# Mutating a minibinder against an Rrf2 family protein

The binder covers a patch of an Rrf2 family protein made of several helices, neighbouring strand residues and a glycine-rich loop. The surface mixes hydrophobic side chains with polar and positively charged ones. Every structure and outcome described here comes from computation, and nothing has been tested experimentally.

Target sequence: MQLNKFTDYALRILMYISRPRDVPYTIAEIAEDLHVSQNHLVKIVHFMAKQEWIITTRGKGGGLRLNPEALTLRLGDLVRILQGNQQIVECNEPPCVLRSQCGLKGILDHALEQFYQSLDQYTLKDVLTPRSSKSSKVAEHSPIQLLNI

Starting binder, 92 residues: GEEEELAGFLYVIDPDDGGFSAIPLTAEVPEEDLREAAQSNRNFFREENIQDSEFYRLFDGREPEEMSAKELRKIARYFDRWLERDFDEDDQ

In silico complex, binder last:
Amino acid sequence: MQLNKFTDYALRILMYISRPRDVPYTIAEIAEDLHVSQNHLVKIVHFMAKQEWIITTRGKGGGLRLNPEALTLRLGDLVRILQGNQQIVECNEPPCVLRSQCGLKGILDHALEQFYQSLDQYTLKDVLTPRSSKSSKVAEHSPIQLLNI
Amino acid sequence: GEEEELAGFLYVIDPDDGGFSAIPLTAEVPEEDLREAAQSNRNFFREENIQDSEFYRLFDGREPEEMSAKELRKIARYFDRWLERDFDEDDQ
Repeated sequence: MQLNKFTDYALRILMYISRPRDVPYTIAEIAEDLHVSQNHLVKIVHFMAKQEWIITTRGKGGGLRLNPEALTLRLGDLVRILQGNQQIVECNEPPCVLRSQCGLKGILDHALEQFYQSLDQYTLKDVLTPRSSKSSKVAEHSPIQLLNI
Repeated sequence: GEEEELAGFLYVIDPDDGGFSAIPLTAEVPEEDLREAAQSNRNFFREENIQDSEFYRLFDGREPEEMSAKELRKIARYFDRWLERDFDEDDQ
């Protein structure tokens, strides 16, 4: 199972802008460093700004900052929102002839719920904050920790 | 929606300065801010080579200084809706 690209890029942007800096991060530099087109980047930023996960500032010295209030978001809730609350299997379009008797869908929906519940043990702060332990340090110094996980 | 227009945003993207702002598109937004956003949005489409003839027709060959607040609000809402359009692969 793979997160969709919208989710993947959104998480990368959040990690990128969480790094301490005196000035906000610009659209151009984020696009360059994450290898995401500005076309796609502005759409993700639009979504995250509407969620109030990020704060934008215009003009010279402007850009993107992480909203500190977003740090308390549970990771599972955040990922659910980014995934658009997608089902793990689609039984309604097209309609599956086995839908009324399908035990597989129920089992997979429960597994997906357990996946999100497991993520809800962590907050966005837990993802974004470097840790002093060896396992915590991987998040900051591992250049590909969220790629294709 | 109408009063739910407060859920819509006015976007200024300033690639030269790296700035990006999103403010609520309310009735109180000054006309000068509407003109700045329209110019910014058009510059963004041009620089990213976005082929959207309907967007450009909203300007009808005019500069934002020549346009009414009502026309500028149409541009702002168009850009906001464009931002919500599908991400090429799995976006929503």

Each variant is built on the best design so far, called the template, and compared with it. All mutations are in the binder.

## D86→S

Loop residue D86 only grazes target K43. Serine is expected to make no real difference, and the template stays. S86 is just as peripheral, which suggests that the charge here contributes little.

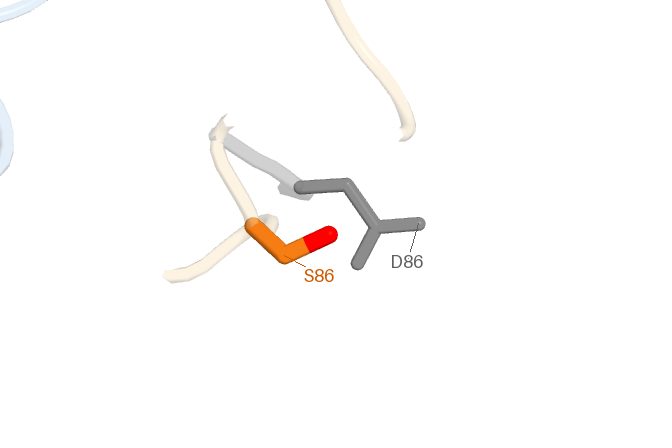
D86→S, with no target residue near enough to draw; close-ups show old side chains in gray, new ones in orange and target residues in blue. These views use one predicted model apiece and draw its polar contacts as dashes; the description keeps to bonds found in a majority of the models.

## A22→M

A22, in the second strand, makes a backbone hydrogen bond to target T56. Methionine is a predicted gain and joins the template. M22 rests against target A49, although the T56 bond drops out of this model. The longer hydrophobic side chain probably covers surface that alanine cannot reach.

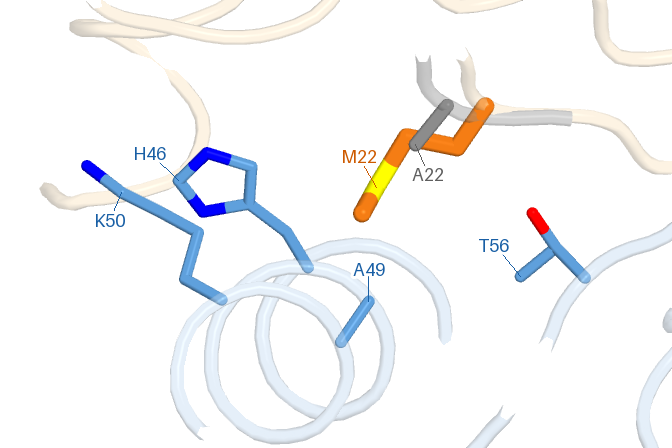
A22→M beside target H46, A49, K50 and T56.

## E48→K

E48, in the second helix, brushes target Q38 and N39. Reversing its charge is expected to hurt and is not kept. K48 leans on Q38, while binder F44 loses its own contact there. Lysine may crowd out F44, or be unwelcome near a positively charged surface.

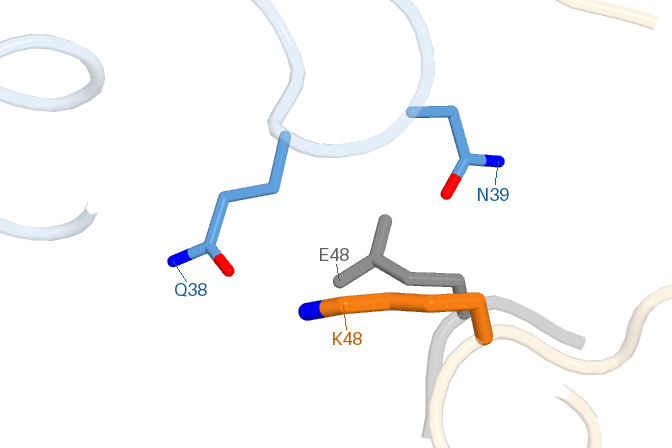
E48→K beside target Q38 and N39.

## I13→F, P15→V and F20→A

I13, in the first strand, touches target V42. In the following loop, P15 meets target I27, A28 and Q38, and F20 nestles among I27, V45, T56 and L64. The variant is expected to be a weaker binder and is dropped. F13 adds target I27, but V15 has no stable contact and A20 keeps only I27. Lost hydrophobic packing is a plausible cause, though the three effects cannot be separated.

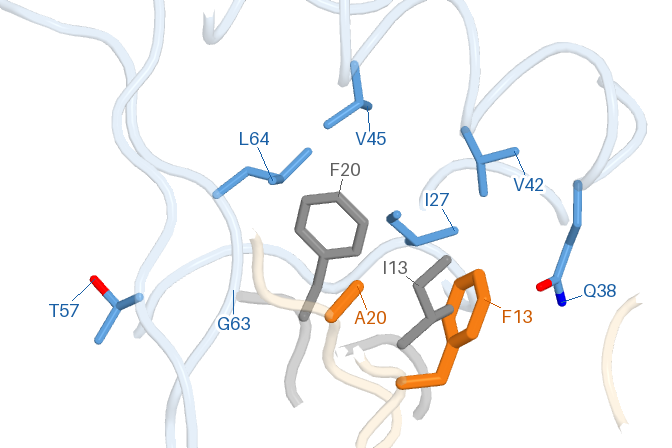
F20→A and I13→F among target residues including I27, V42, V45 and L64.

## G8→D, F9→V and R85→E

Of these loop residues, G8 has no stable target contact, F9 lies against target K50, and R85 skims K43. Predicted binding is about unchanged, so the template stays. D8 finds no partner, and V9 and E85 make only glancing contacts. The ring at position 9 appears dispensable in this combination.

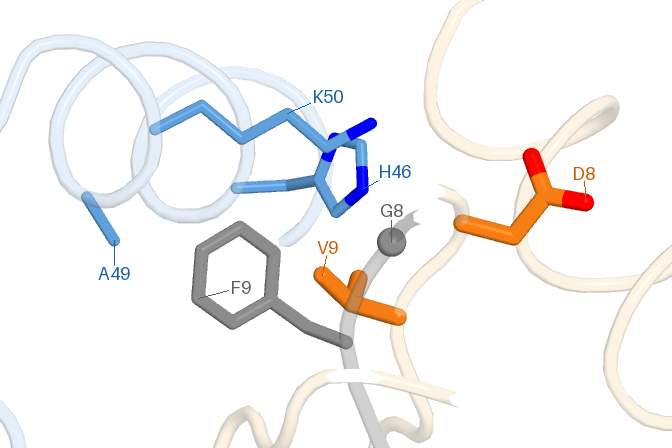
F9→V and G8→D near target H46, A49 and K50.

## F44→Q, L83→E and E84→D

F44, in the second helix, covers target Q38, N39 and V42. In the fourth helix, L83 meets target V42, K43 and H46, while E84 touches H46 and forms a salt bridge with K50. The result is a large predicted loss, and the variant is discarded. The binder can no longer be placed reliably, so its new contacts are unknown. Making two hydrophobic partners of V42 polar probably disrupts the interface core, but no single mutation can be blamed.

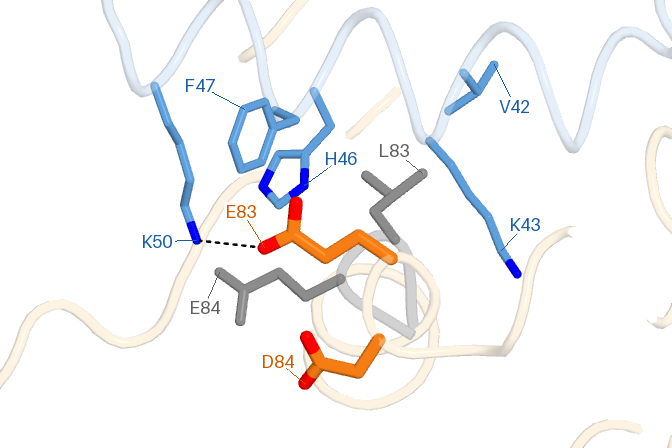
L83→E and E84→D with target V42, K43, H46, F47 and K50.

## P15→N

Loop residue P15 sits against target I27, A28 and Q38. Asparagine is expected to hurt, so proline stays. N15 holds none of those contacts. Proline's ring likely supplies both a compact nonpolar surface and a restraint on the loop's shape.

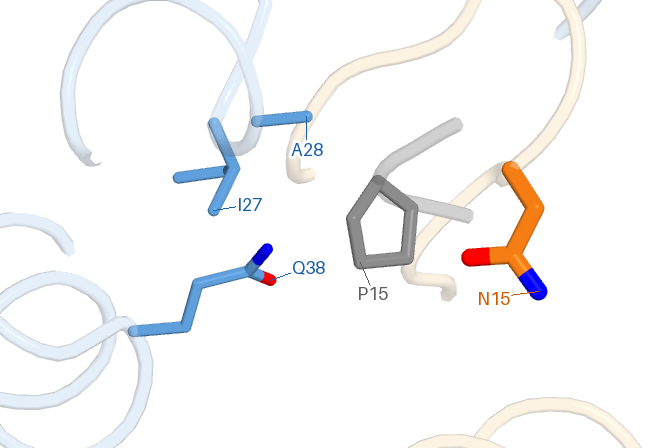
P15→N near target I27, A28 and Q38.

## W82→E

W82, in the fourth helix, spans target N39, V42 and K43. This variant is expected to be a much weaker binder and is dropped. E82 scarcely reaches K43, and binder L83 loses its K43 contact too. An opposite charge near the lysine apparently cannot replace tryptophan's broad aromatic face.

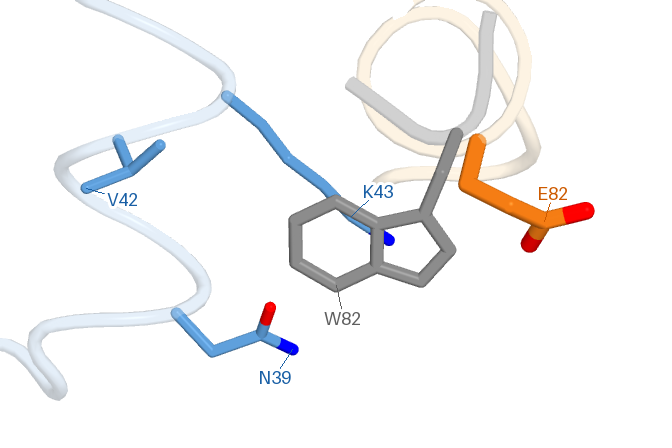
W82→E beside target N39, V42 and K43.

## D80→E

D80, also in the fourth helix, hydrogen-bonds to target H46. Lengthening it by one carbon is expected to help, and E80 is carried forward. It only grazes target H46 and K50 in this model. Elsewhere, binder D17 gains contact with target K60 and a hydrogen bond to the G61 backbone, and binder F20 reaches H46. The benefit may come from a small shift in how the binder sits.

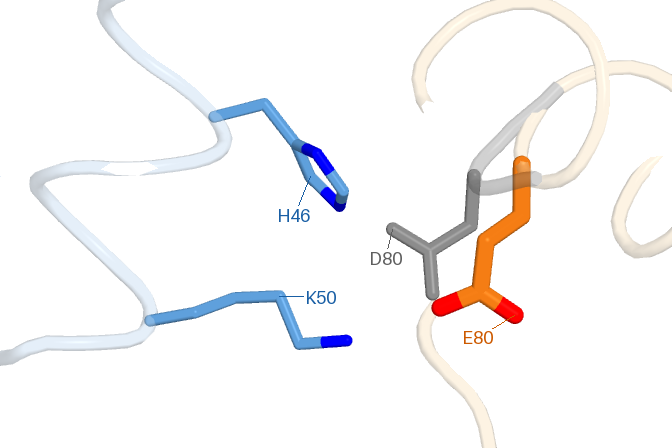
D80→E beside target H46 and K50.

## E47→K

E47, in the second helix, has no lasting target contact. Lysine is predicted to be neutral and is not adopted. K47 is equally unengaged, which probably explains the tolerance, although binder D17 loses its bond to target G61.

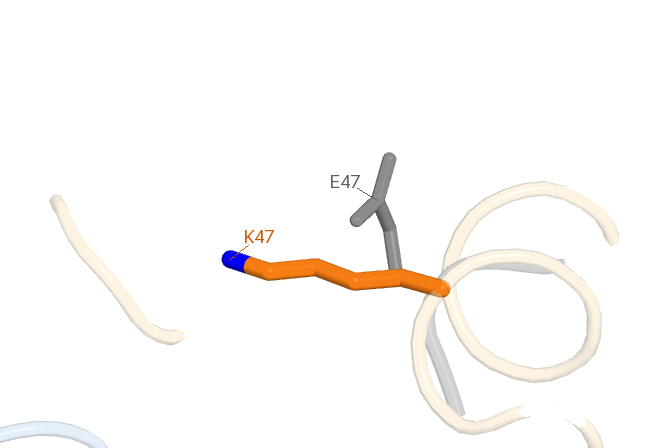
E47→K, with no target residue close enough to show.

## E36→F, E48→K and D90→S

In the second helix, E36 forms a salt bridge with target R58 and E48 touches Q38. Loop residue D90 pairs with target K43. Together the mutations give a predicted loss and are set aside. K48 still meets Q38, but both salt bridges disappear, though binder D91 takes over at K43. Removing three acids may suit this basic surface poorly, and E48→K was already unfavorable alone.

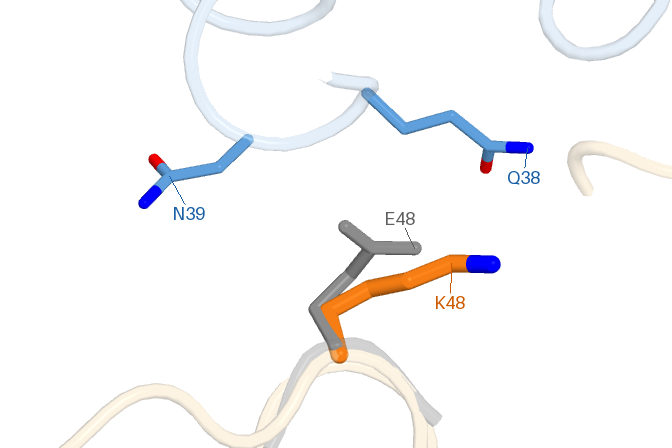
E48→K, one of the three mutations, near target Q38 and N39.

## P15→H

In this template, P15 touches target I27 and Q38 and shares a backbone hydrogen bond with A28. Histidine is expected to hurt and is not kept. Like valine and asparagine, it makes no stable contact, which supports the idea that this loop depends on proline's shape.

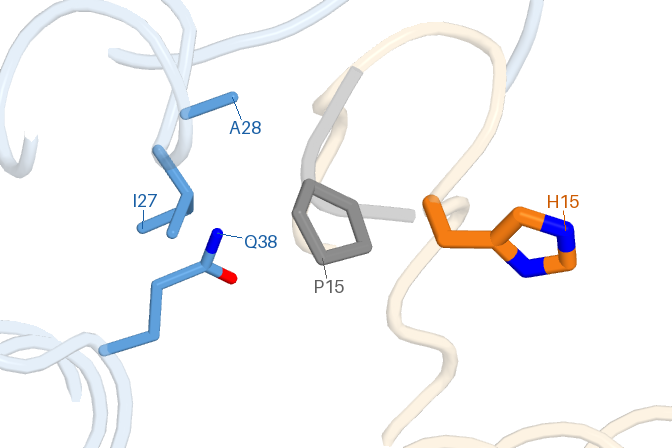
P15→H near target I27, A28 and Q38.

## L10→T, I50→V and D88→E

L10, in the first strand, and loop residue D88 have no persistent target contact, while loop residue I50 brushes target N39. No clear change in binding is expected, and the template stands. The replacements remain equally peripheral. Contacts gained elsewhere, with target H46, K50 and R58, may offset those lost with I27, A28 and V42.

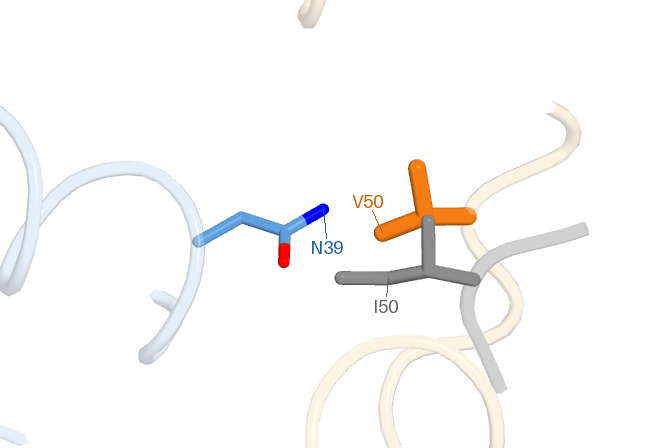
I50→V beside target N39.

## I23→W

I23, in the second strand, lies along target R58. Tryptophan brings a predicted loss, so isoleucine stays. W23 still meets R58, but binder I13 and P15 lose contacts while G18, F20 and M22 gain others. The bulky ring may shift this segment, though the contacts do not clearly explain the result.

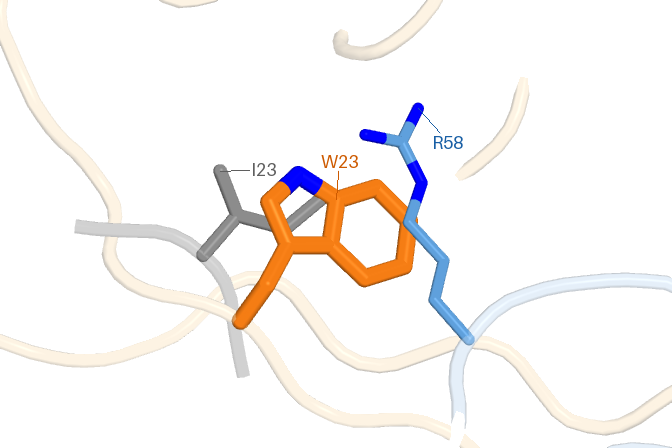
I23→W beside target R58.

## L10→T, D14→I and I50→V

Neither L10 nor loop residue D14 engages the target steadily, and I50 skims target N39. The variant is expected to be a stronger binder and becomes the template. I14 lightly touches target V42, while T10 and V50 stay peripheral. Binder G18 gains a backbone hydrogen bond with target I27, and binder E80 replaces Y11 at target H46. The other two mutations appeared in an earlier neutral variant, so D14→I is the likeliest contributor, perhaps by removing a charge near V42, but it is never tested alone.

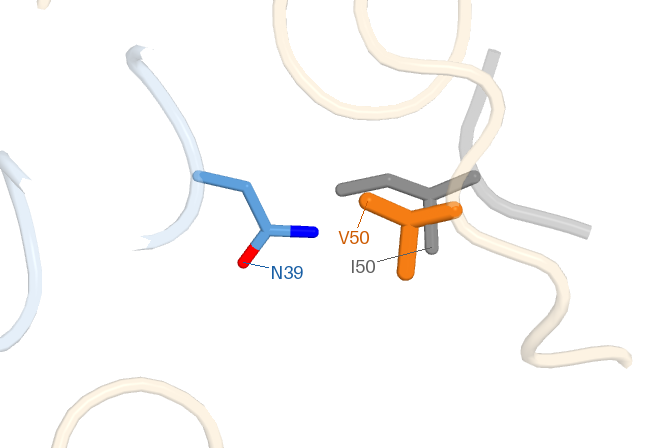
I50→V, one of this variant's mutations, near target N39.

## G8→Q

G8 now makes a backbone hydrogen bond to target K50. Glutamine leaves predicted binding about level and is not adopted. Q8 loses the bond while binder F87 gains contact with target K43, suggesting that the bond is not essential.

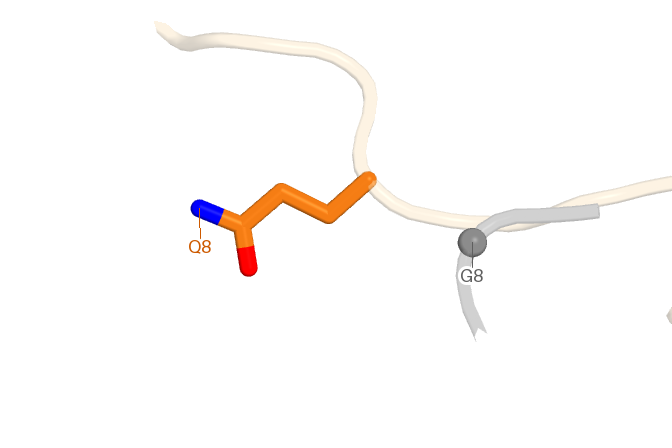
G8→Q with the old binder laid onto the new pose and no target residue near enough to draw.

## E80→Q

E80 now lies against target H46, hydrogen-bonds to it, and forms a salt bridge with K50. Removing the charge is expected neither to help nor to hurt, and E80 stays. Q80 keeps only the packing against H46. Glutamine matches glutamate in length, so reach may matter more than charge here.

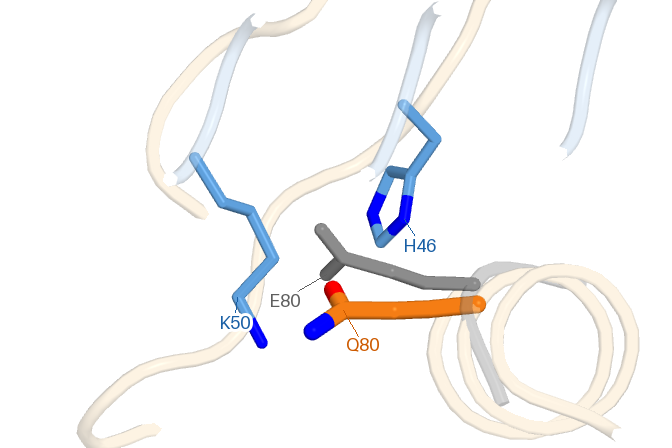
E80→Q beside target H46 and K50.

## D33→N

D33, in the second helix, forms a salt bridge with target R58. Asparagine makes no appreciable predicted difference, and the template is retained. N33 has no stable contact, so this bridge seems to add little, as is common for charge pairs that compete with water.

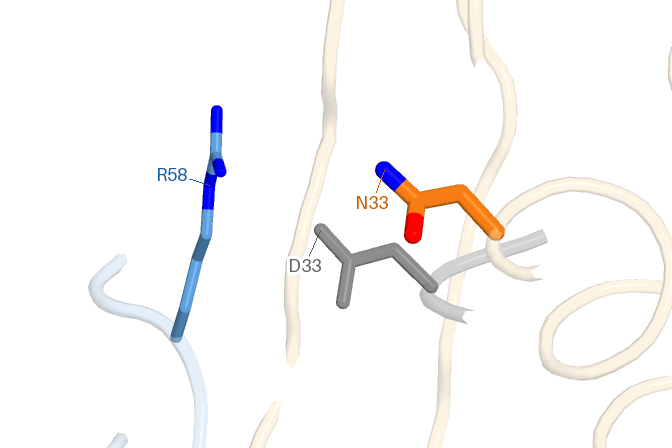
D33→N near target R58.

## The resulting design

The best design carries L10→T, D14→I, A22→M, I50→V and D80→E. It is expected to be a much stronger binder than the start, and its interface is modelled with confidence.

Final sequence: GEEEELAGFTYVIIPDDGGFSMIPLTAEVPEEDLREAAQSNRNFFREENVQDSEFYRLFDGREPEEMSAKELRKIARYFERWLERDFDEDDQ

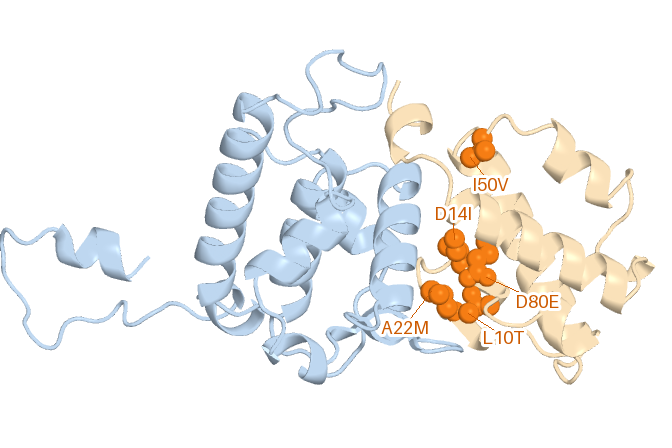
The final complex, with the target pale blue, the binder pale orange and side chains that differ from the start as orange spheres.

## What this target wants from a binder

The predictions favor hydrophobic cover for the target helix bearing V42, K43 and H46. The clearest case is a large aromatic at binder position 82. F44 and L83 on that helix, and F20 in the pocket beside it, also appear important, though each is changed only alongside other residues. Binder F87 contacts target K5, F6, Y9, H40 and I44 but is never varied.

Around this core, the predictions favor proline at binder position 15, methionine over alanine at 22, isoleucine over tryptophan at 23, and a side chain of glutamate's or glutamine's length at 80. A nonpolar residue at 14 may also help.

They disfavor making the core polar or smaller, replacing P15, and putting lysine at 48. Single salt bridges from positions 33 and 80 appear expendable, so preserving the packing looks more valuable than preserving every charge pair.